# Side-chain swaps in a minibinder against a Solitalea RES superfamily protein

The target is a RES superfamily protein from Solitalea.

Target sequence: MNIYRISRNPVINNASVEGRWNLGGSYVKYASESRALACMENLVHMGGILPSADYYLLTIELPANYSCLVLKEDQLPKNWRTNLYYTRRLGDDWYEANESLILQVPSCVMSDEYNFLIHAKHEQFQQVRFKTTPFAFDFRVF

Starting binder sequence: MVEEVIEIMQEIYVKMKKKNPEDAAKTLEELLKAAVSAGEKYKKEKDKGDDSSKSYEAFQKAVRKFFRFLFKFLKS

Predicted structure:
């Protein structure tokens, strides 16, 4: 199964800044179920300001029978999109438990789609494969 | 590499058309068509060894307009 990340740095095994589902310093990276969603997530995250840099598309292949905790929107409080304390707590509980490679979460950008948190400290992480390709358009001219 | 960017823009267009008013989807479609046209011209010129710098600039401009419009739409 393939998931997708667009980033300036093709490294997926280092610590991250705080996000919607993680505390700062956690060894997680975000990917999306499609290349299109990865683009839209990145565009929204950057606030429409696309810095000058070379970008990479990471095509991330998960191992067969990868472990996954799925959070469905109907299992979350109605205000989950704005309650970052709740989503960060829930994501950190998953991270500290370290019982699955993946936390699959609803996207705020596309309500019927998912993002994936990849746990770089999980034992299955060494089975993750990825291909890095240059992302061909130049954001620098914004 | 032009092909992959266009493929992604096509995927975005399909998603936005499915969930949004026809006029917003129409604007994305027009910008997508401009990028496709410029990208095809660029590839033809490059394959022939001709100067392709102007067509690549046109492609980049169309791509920028597409994502700028997309961002405004996603914020609304």
């Amino acid at each position: 199964m393939n998931i997708y990340r667009i980033s300036r740095n093709p490294v997926i095994n280092n610590a991250s800044v705080e996000g919607r589902w993680n505390l700062g310093g956690s060894y997680v990276k975000y990917a999306s179920e499609s290349r299109a969603l990865a683009c839209m997530e990145n565009l929204v995250h950057m606030g429409g300001i696309l810095p000058s840099a070379d970008y990479y598309l990471l095509t991330i292949e998960l191992p067969a029978n990868y472990s996954c905790l799925v959070l469905k929107e109907d299992q979350l409080p109605k205000n989950w999109r704005t309650n970052l304390y709740y989503t960060r707590r829930l994501g950190d509980d998953w991270y500290e438990a370290n019982e699955s490679l993946i936390l699959q979460v609803p996207s705020c950008v596309m309500s019927d789609e998912y993002n994936f948190l990849i746990h770089a400290k999980h034992e299955q992480f060494q089975q993750v494969r990825f291909k890095t390709t240059p992302f061909a358009f130049d954001f620098r001219v914004f | 590499m032009v092909e992959e960017v266009i493929e992604i823009m096509q995927e975005i267009y399909v998603k936005m058309k499915k969930k949004n008013p026809e006029d917003a989807a129409k604007t994305l479609e027009e910008l997508l068509k401009a990028a496709v046209s410029a990208g095809e011209k660029y590839k033809k010129e490059k394959d022939k060894g001709d100067d392709s710098s102007k067509s690549y600039e046109a492609f980049q401009k169309a791509v920028r307009k597409f994502f700028r419009f997309l961002f405004k739409f996603l914020k609304s």

Every structure and binding outcome here comes from computation, not from experiment.

## Round 1: Glu11→Gln/Leu74→Phe

Q: The binder's Glu11 forms a salt bridge with target Arg35, and its Leu74 rests against target Met40 and Val44. What happens with Glu11→Gln/Leu74→Phe?

A: Predicted affinity falls sharply, so the starting design remains the incumbent, the best so far. Phe74 keeps both contacts and adds target Val109, but Gln11 only grazes Arg35 and Ala36. A neutral amide cannot form a salt bridge, which may explain the loss, although the swaps are not tested separately.

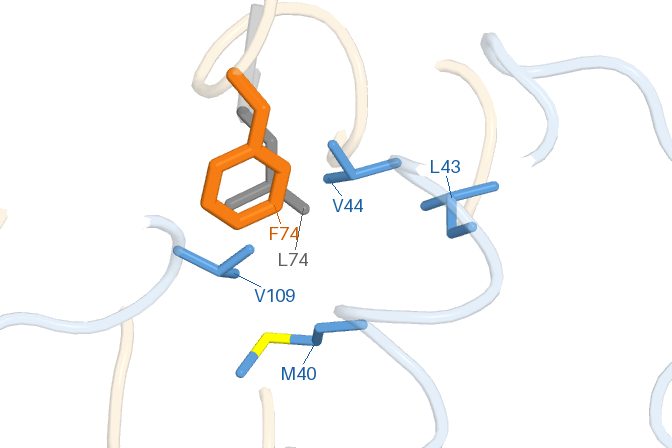
Leu74→Phe beside target Met40, Val44 and Val109, with the old side chain gray, the new one orange and target residues blue. The close-ups each come from a single predicted structure, whose polar contacts are dashed; the discussion ignores those that don't recur across predictions.

## Round 2: Glu11→Gln/Ile12→Tyr

Q: Next to Glu11 on the binder's first helix, Ile12 touches target Ala36 and Met40. How does Glu11→Gln/Ile12→Tyr fare?

A: Predicted binding is much weaker, and the incumbent stays. The variant has no reliable modelled placement. Losing the charge and crowding the interface with a large ring are both plausible causes.

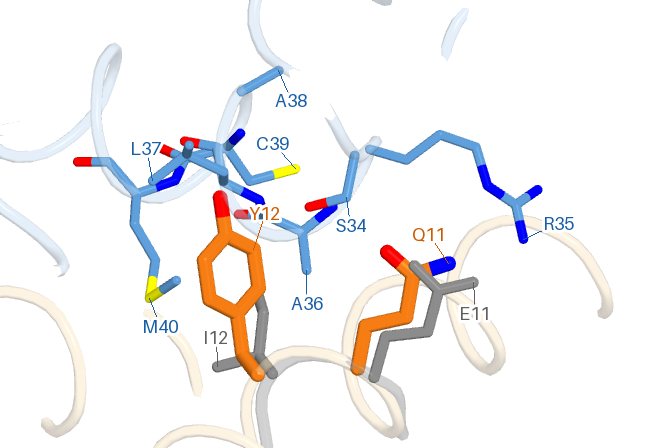
Ile12→Tyr and Glu11→Gln, overlaid on the incumbent's pose near target Arg35, Ala36 and Met40.

## Round 3: Val2→Ile/Val63→Leu

Q: Binder Val2 has no lasting contact with the target, while Val63, on the third helix, touches target Phe137. What does Val2→Ile/Val63→Leu do?

A: The pair is predicted to be tolerated, with essentially no change, and is not kept. Leu63 reaches target Phe139 as well as Phe137, and Ile2 brushes Phe137, but binder Val5 loses target Ala136. These small hydrophobic gains and losses may cancel.

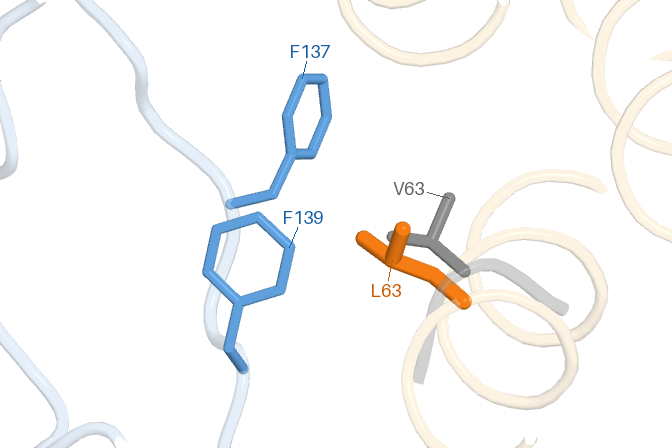
Val63→Leu with target Phe137 and Phe139.

## Round 4: Glu11→Leu/Lys15→Arg

Q: Binder Lys15 lies against target Ala36, Met110 and Glu113, forming a salt bridge with the last. What follows from Glu11→Leu/Lys15→Arg, which also alters the partner of target Arg35?

A: This is expected to reduce affinity greatly and is dropped. No dependable pose emerges. Arginine preserves the positive charge at 15, whereas leucine removes the negative charge at 11, making Leu11 the likelier suspect.

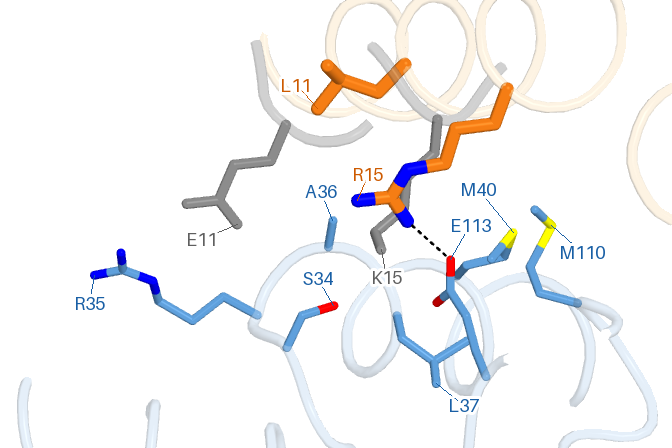
Lys15→Arg and Glu11→Leu near target Arg35, Ala36, Met110 and Glu113.

## Round 5: Phe71→Tyr

Q: Binder Phe71, on the third helix, covers target Leu43, Val44, Gly47 and Gly48. What is the effect of adding a hydroxyl with Phe71→Tyr?

A: Predicted affinity rises, and this variant becomes the incumbent. Tyr71 covers the same residues. Binder Phe67 gains target Leu50, while Val5 loses target Ala136 and Lys15 loses target Met110. Glycines leave backbone exposed, which may suit a flat ring with a polar tip, but no new hydrogen bond appears at Tyr71 to explain the gain.

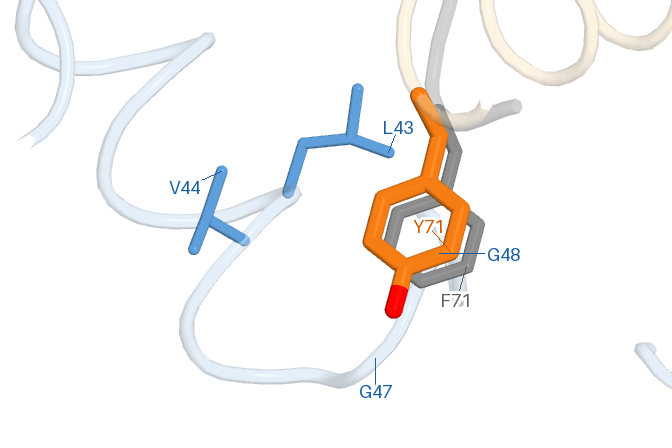
Phe71→Tyr against target Leu43, Val44, Gly47 and Gly48.

## Round 6: Glu11→Arg/Tyr71→Lys

Q: Binder Glu11 pairs with target Arg35, and Tyr71 lies over the patch around target Leu43. How does Glu11→Arg/Tyr71→Lys compare?

A: It is predicted to be severely damaging and is discarded. The binder's position becomes uncertain. Arg11 would face a like charge, and Lys71 would bring a charge to a largely nonpolar surface, so either could be responsible.

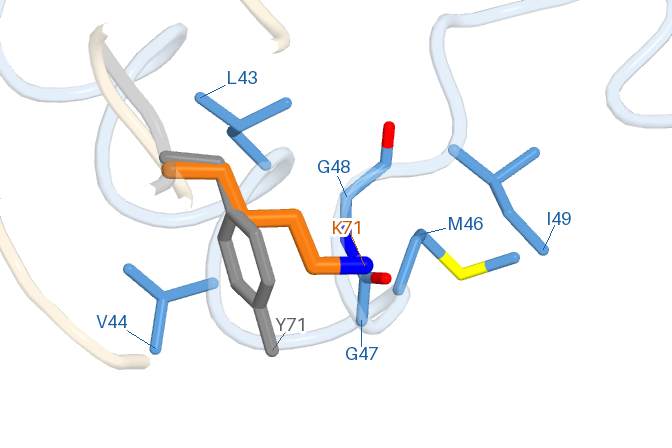
Tyr71→Lys, overlaid on the incumbent's pose near target Leu43, Val44, Gly47 and Gly48.

## Round 7: Glu4→Gln/Tyr71→Trp

Q: In the incumbent, binder Glu4 only skims target Arg35, Leu57, Thr133 and Pro134, while Tyr71 spans the Leu43 patch. What comes of Glu4→Gln/Tyr71→Trp?

A: Predicted binding is weaker, so neither swap is kept. Gln4 settles against target Phe135. Trp71 retains Leu43, Gly47 and Gly48 but loses Val44, hinting that the larger ring fits less well, though Gln4 may also contribute.

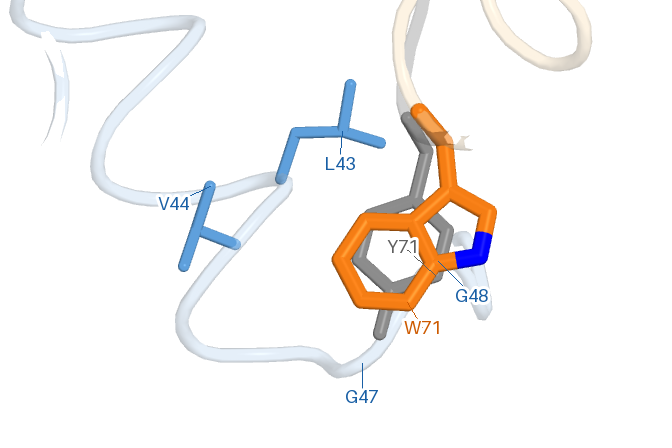
Tyr71→Trp with target Leu43, Val44, Gly47 and Gly48.

## Round 8: Glu11→Gln/Tyr71→Gln

Q: What if Glu11→Gln/Tyr71→Gln puts amides in place of the binder's acid at target Arg35 and its ring over target Leu43 and Val44?

A: Predicted affinity drops steeply, and the incumbent stands. No trustworthy pose is found. Glutamine offers neither a charge nor a broad nonpolar face, so both sites probably suffer.

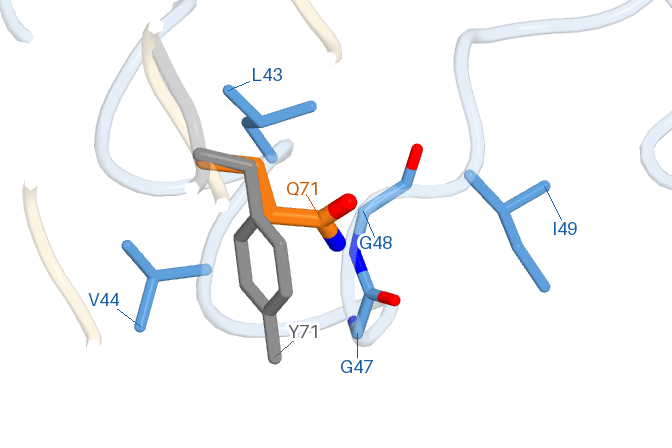
Tyr71→Gln, overlaid on the incumbent's pose beside target Leu43, Val44, Gly47 and Gly48.

## Round 9: Glu57→Ala

Q: Binder Glu57, on the third helix, makes no consistent contact with the target. What does Glu57→Ala do?

A: It is expected to reduce affinity and is not adopted. Ala57 makes no consistent contact either, so the contacts leave this result unexplained.

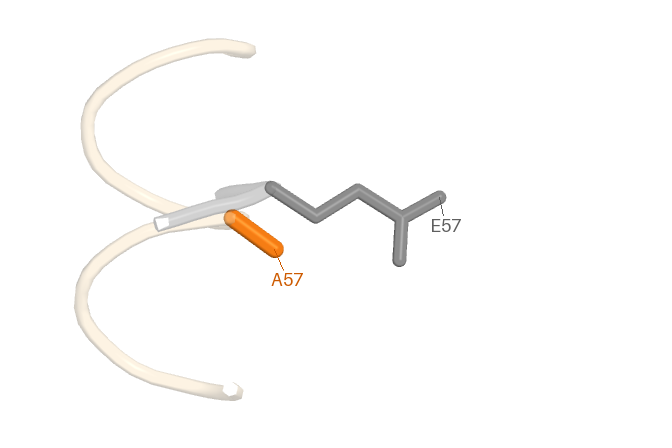
Glu57→Ala, with no target residue near enough to be drawn.

## Round 10: Glu11→Val/Gln60→Asn

Q: Binder Gln60 hydrogen-bonds to the backbone of target Asp138 and touches Phe139, while Glu11 pairs with target Arg35. How does Glu11→Val/Gln60→Asn fare?

A: Predicted binding is far weaker, and the pair is rejected. Val11 touches only target Ala36, and the shorter Asn60 loses hold of the target. Binder Phe67 gains Phe139, but Ile12 loses target Cys39 and Lys15 stops resting on target Ala36 and Glu113. Losing polar links on both helices probably loosens the fit.

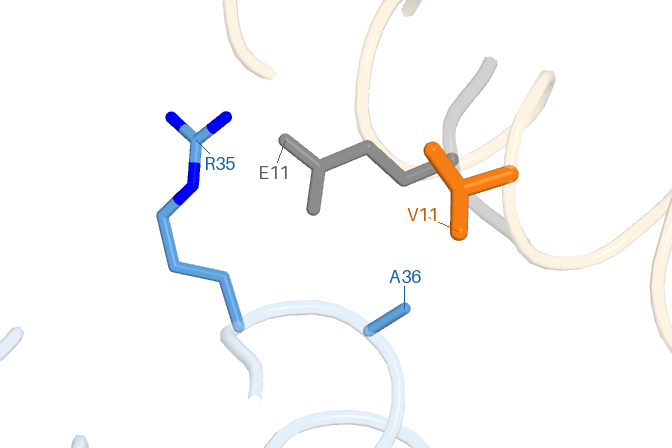
Glu11→Val near target Arg35 and Ala36.

## Round 11: Gln60→Asp/Val63→Ile

Q: Binder Gln60 meets target Asp138 and Phe139, and Val63 now touches target Phe137 and Phe139. What results from Gln60→Asp/Val63→Ile?

A: Predicted affinity falls a long way, leaving the incumbent in place. Asp60 makes no lasting contact, and Ile63 keeps only Phe139. Binder Tyr56 gains a hydrogen bond to Asp138, while Lys19 loses its salt bridge to target Asp112. Aspartate may be too short, like asparagine, and could repel Asp138, but Ile63 may share the blame.

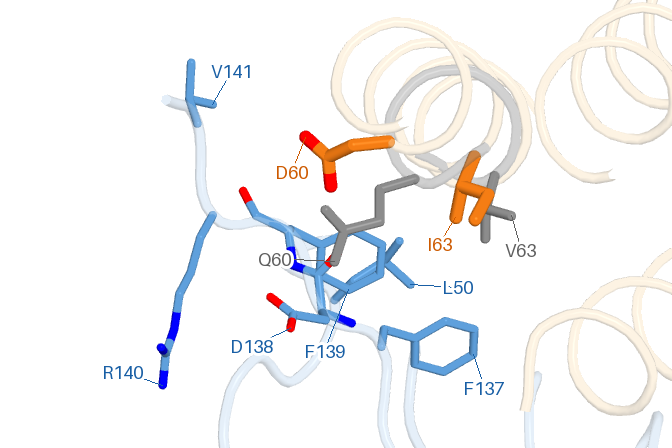
Val63→Ile and Gln60→Asp beside target Phe137, Asp138 and Phe139.

## Round 12: Glu7→Ala/Tyr71→Met

Q: Binder Glu7 forms another salt bridge with target Arg35, and Tyr71 covers the Leu43 patch. What happens with Glu7→Ala/Tyr71→Met?

A: The combination is predicted to be highly damaging and is set aside. Ala7 scarcely reaches Arg35, Met71 holds only target Leu43 and Gly48, and binder Leu70 loses Leu43. Both the missing charge and the thinner hydrophobic cover could matter.

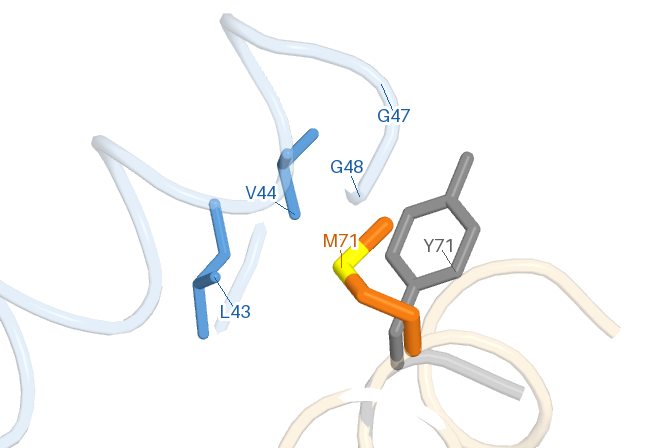
Tyr71→Met with target Leu43, Val44, Gly47 and Gly48.

## Round 13: Lys15→Tyr

Q: Binder Lys15 touches target Ala36 and makes a salt bridge with target Glu113. How does Lys15→Tyr compare?

A: Predicted binding is much weaker, so the swap is not kept. Tyr15 touches target Met40 and Glu113, but the Ala36 contact and the salt bridge are gone, and binder Val63 loses target Phe139. The rigid ring may fit poorly here and shift the binder. This swap alone cannot separate shape from charge.

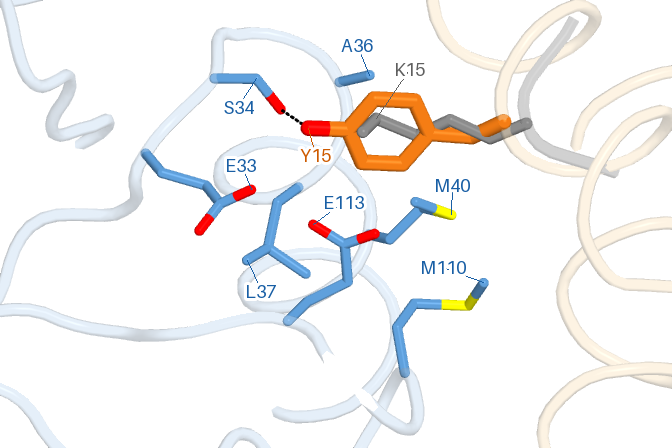
Lys15→Tyr among target Ala36, Met40, Met110 and Glu113.

## Round 14: Lys15→Leu/Lys19→Arg

Q: One turn beyond binder Lys15 and its link to target Glu113, Lys19 touches target Met110 and pairs with Asp112. What does Lys15→Leu/Lys19→Arg do?

A: It is expected to enhance affinity, and both swaps enter the incumbent. Leu15 nestles against target Ala36, Leu37, Met40 and Glu113. Arg19 touches Met110 and Asp112, hydrogen-bonds to the Asp112 backbone and takes over the salt bridge with Glu113. Binder Leu70 also gains Met40. Leucine seems to suit the nonpolar surroundings while arginine supplies the charge, though neither can be credited alone.

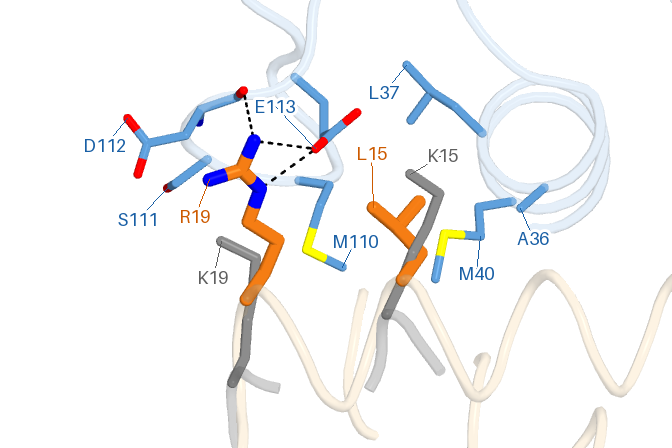
Lys15→Leu and Lys19→Arg near target Ala36, Leu37, Met40, Met110, Asp112 and Glu113.

## Round 15: Glu4→Leu/Gln60→Tyr

Q: Binder Glu4 now has no stable target contact, while Gln60 touches target Phe139 and hydrogen-bonds to its backbone. What follows from Glu4→Leu/Gln60→Tyr?

A: Predicted affinity rises, and the pair is carried forward. Leu4 lies against target Leu57, Thr133 and Phe135. Tyr60 stretches along target Ala136 to Phe139 and hydrogen-bonds to the Ala136 backbone. Binder Met1 and Val5 gain Phe135 and Met16 gains target Met110, while Ile8 loses Phe135 and Arg19 loses target Asp112. Broader nonpolar packing is a likely reason, with each swap's share unknown.

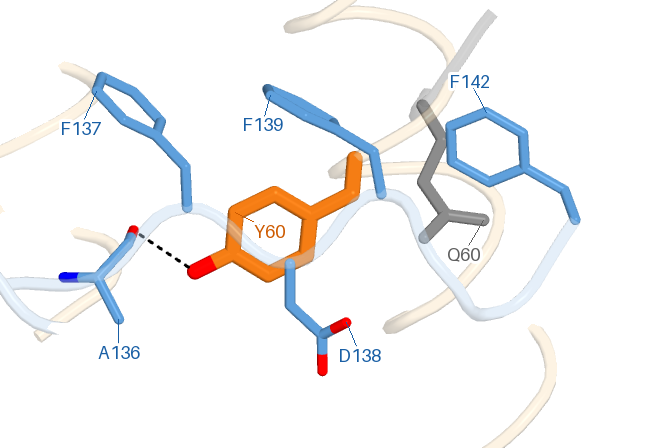
Gln60→Tyr along target Ala136, Phe137, Asp138 and Phe139.

## Round 16: Met1→Ser

Q: Met1, ahead of the binder's first helix, rests on target Phe135. What is the effect of Met1→Ser?

A: It is predicted to be tolerated, with about the same affinity, and the incumbent keeps methionine. Ser1 only brushes target Pro134 and Phe135. A contact from the chain's presumably mobile end seems to add little.

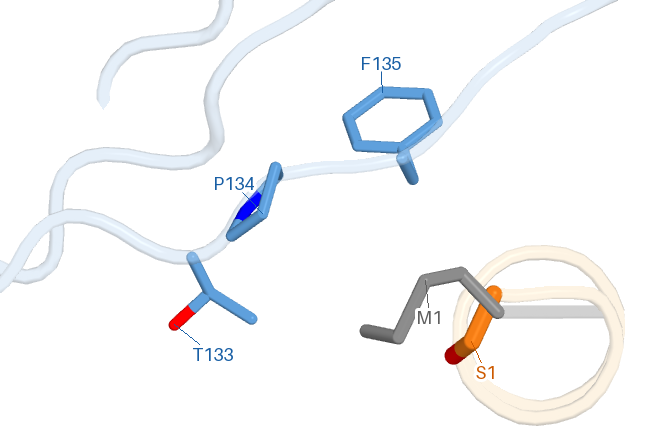
Met1→Ser near target Thr133, Pro134 and Phe135.

## Round 17: Glu11→Thr

Q: Binder Glu11 both lies against target Arg35 and forms a salt bridge with it. How does Glu11→Thr fare?

A: Predicted affinity plunges, and the swap is rejected. The binder has no reliable placement. Because Glu11 changes alone here, this is direct evidence of its importance in the model. Threonine lacks its reach and charge, and loss of that salt bridge fits every earlier replacement too.

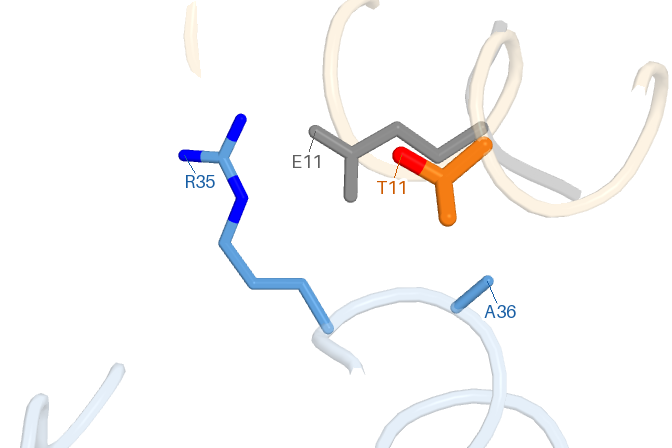
Glu11→Thr, overlaid on the incumbent's pose by target Arg35 and Ala36.

## Round 18: Met16→Lys/Tyr71→Leu

Q: Binder Met16 touches target Met110, and Tyr71 still covers the Leu43 patch. What comes of Met16→Lys/Tyr71→Leu?

A: This is expected to reduce affinity greatly, and the incumbent is unchanged. The pose is too uncertain to assign contacts. Lysine would put a charge beside a nonpolar residue, and leucine lacks the ring's flat face, so either may be at fault.

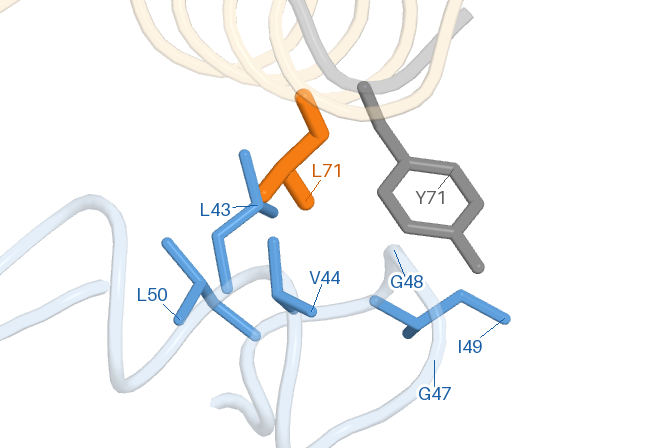
Tyr71→Leu, overlaid on the incumbent's pose near target Leu43, Val44, Gly47 and Gly48.

## The resulting design

The best design carries Glu4→Leu/Lys15→Leu/Lys19→Arg/Gln60→Tyr/Phe71→Tyr. Its predicted binding is far stronger than the starting design's, and its interface is modelled with confidence.

Final binder sequence: MVELVIEIMQEIYVLMKKRNPEDAAKTLEELLKAAVSAGEKYKKEKDKGDDSSKSYEAFYKAVRKFFRFLYKFLKS

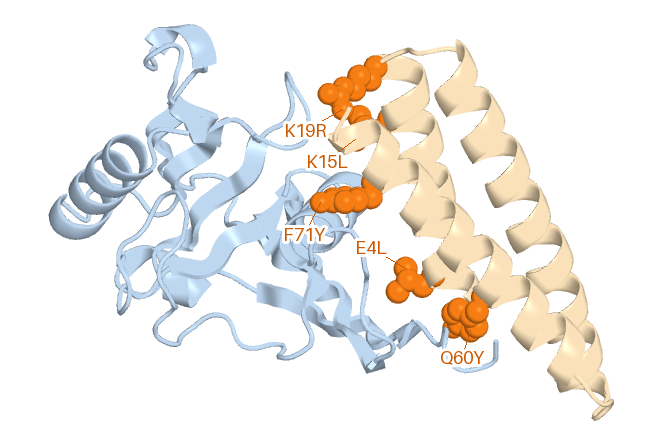
The final complex, with the target pale blue, the binder pale orange and the side chains that differ from the start as orange spheres.

## What this target wants

The predictions favor glutamate at binder position 11, facing target Arg35, with Glu7 as a further partner. Every variant lacking Glu11 suffers a large predicted loss.

They also favor tyrosine at 71, over target Leu43, Val44, Gly47 and Gly48. It outperforms phenylalanine directly. Tryptophan, methionine, leucine, glutamine and lysine all accompany predicted losses, though always alongside another swap.

Around these anchors, nonpolar packing dominates the modelled interface. Binder Ile8, Ile12, Leu15, Phe67, Leu70 and Leu74 cover the target helix from Ala36 to Leu43. Leu4, Val5, Tyr60 and Val63 meet the stretch containing target Phe135, Phe137 and Phe139. Leu4 is favored together with Tyr60, whose long side chain both packs and hydrogen-bonds to the backbone. Leu15 is favored together with Arg19, although Arg19 ultimately retains only its contact with target Met110.

The predictions argue against tyrosine at 15 and, less directly, short polar side chains at 60. They also favor keeping Glu57, which touches target Val141 and Phe142 in the final model. Position 1 accepts serine, and positions 2 and 63 together accept slightly larger aliphatic side chains, with little predicted change.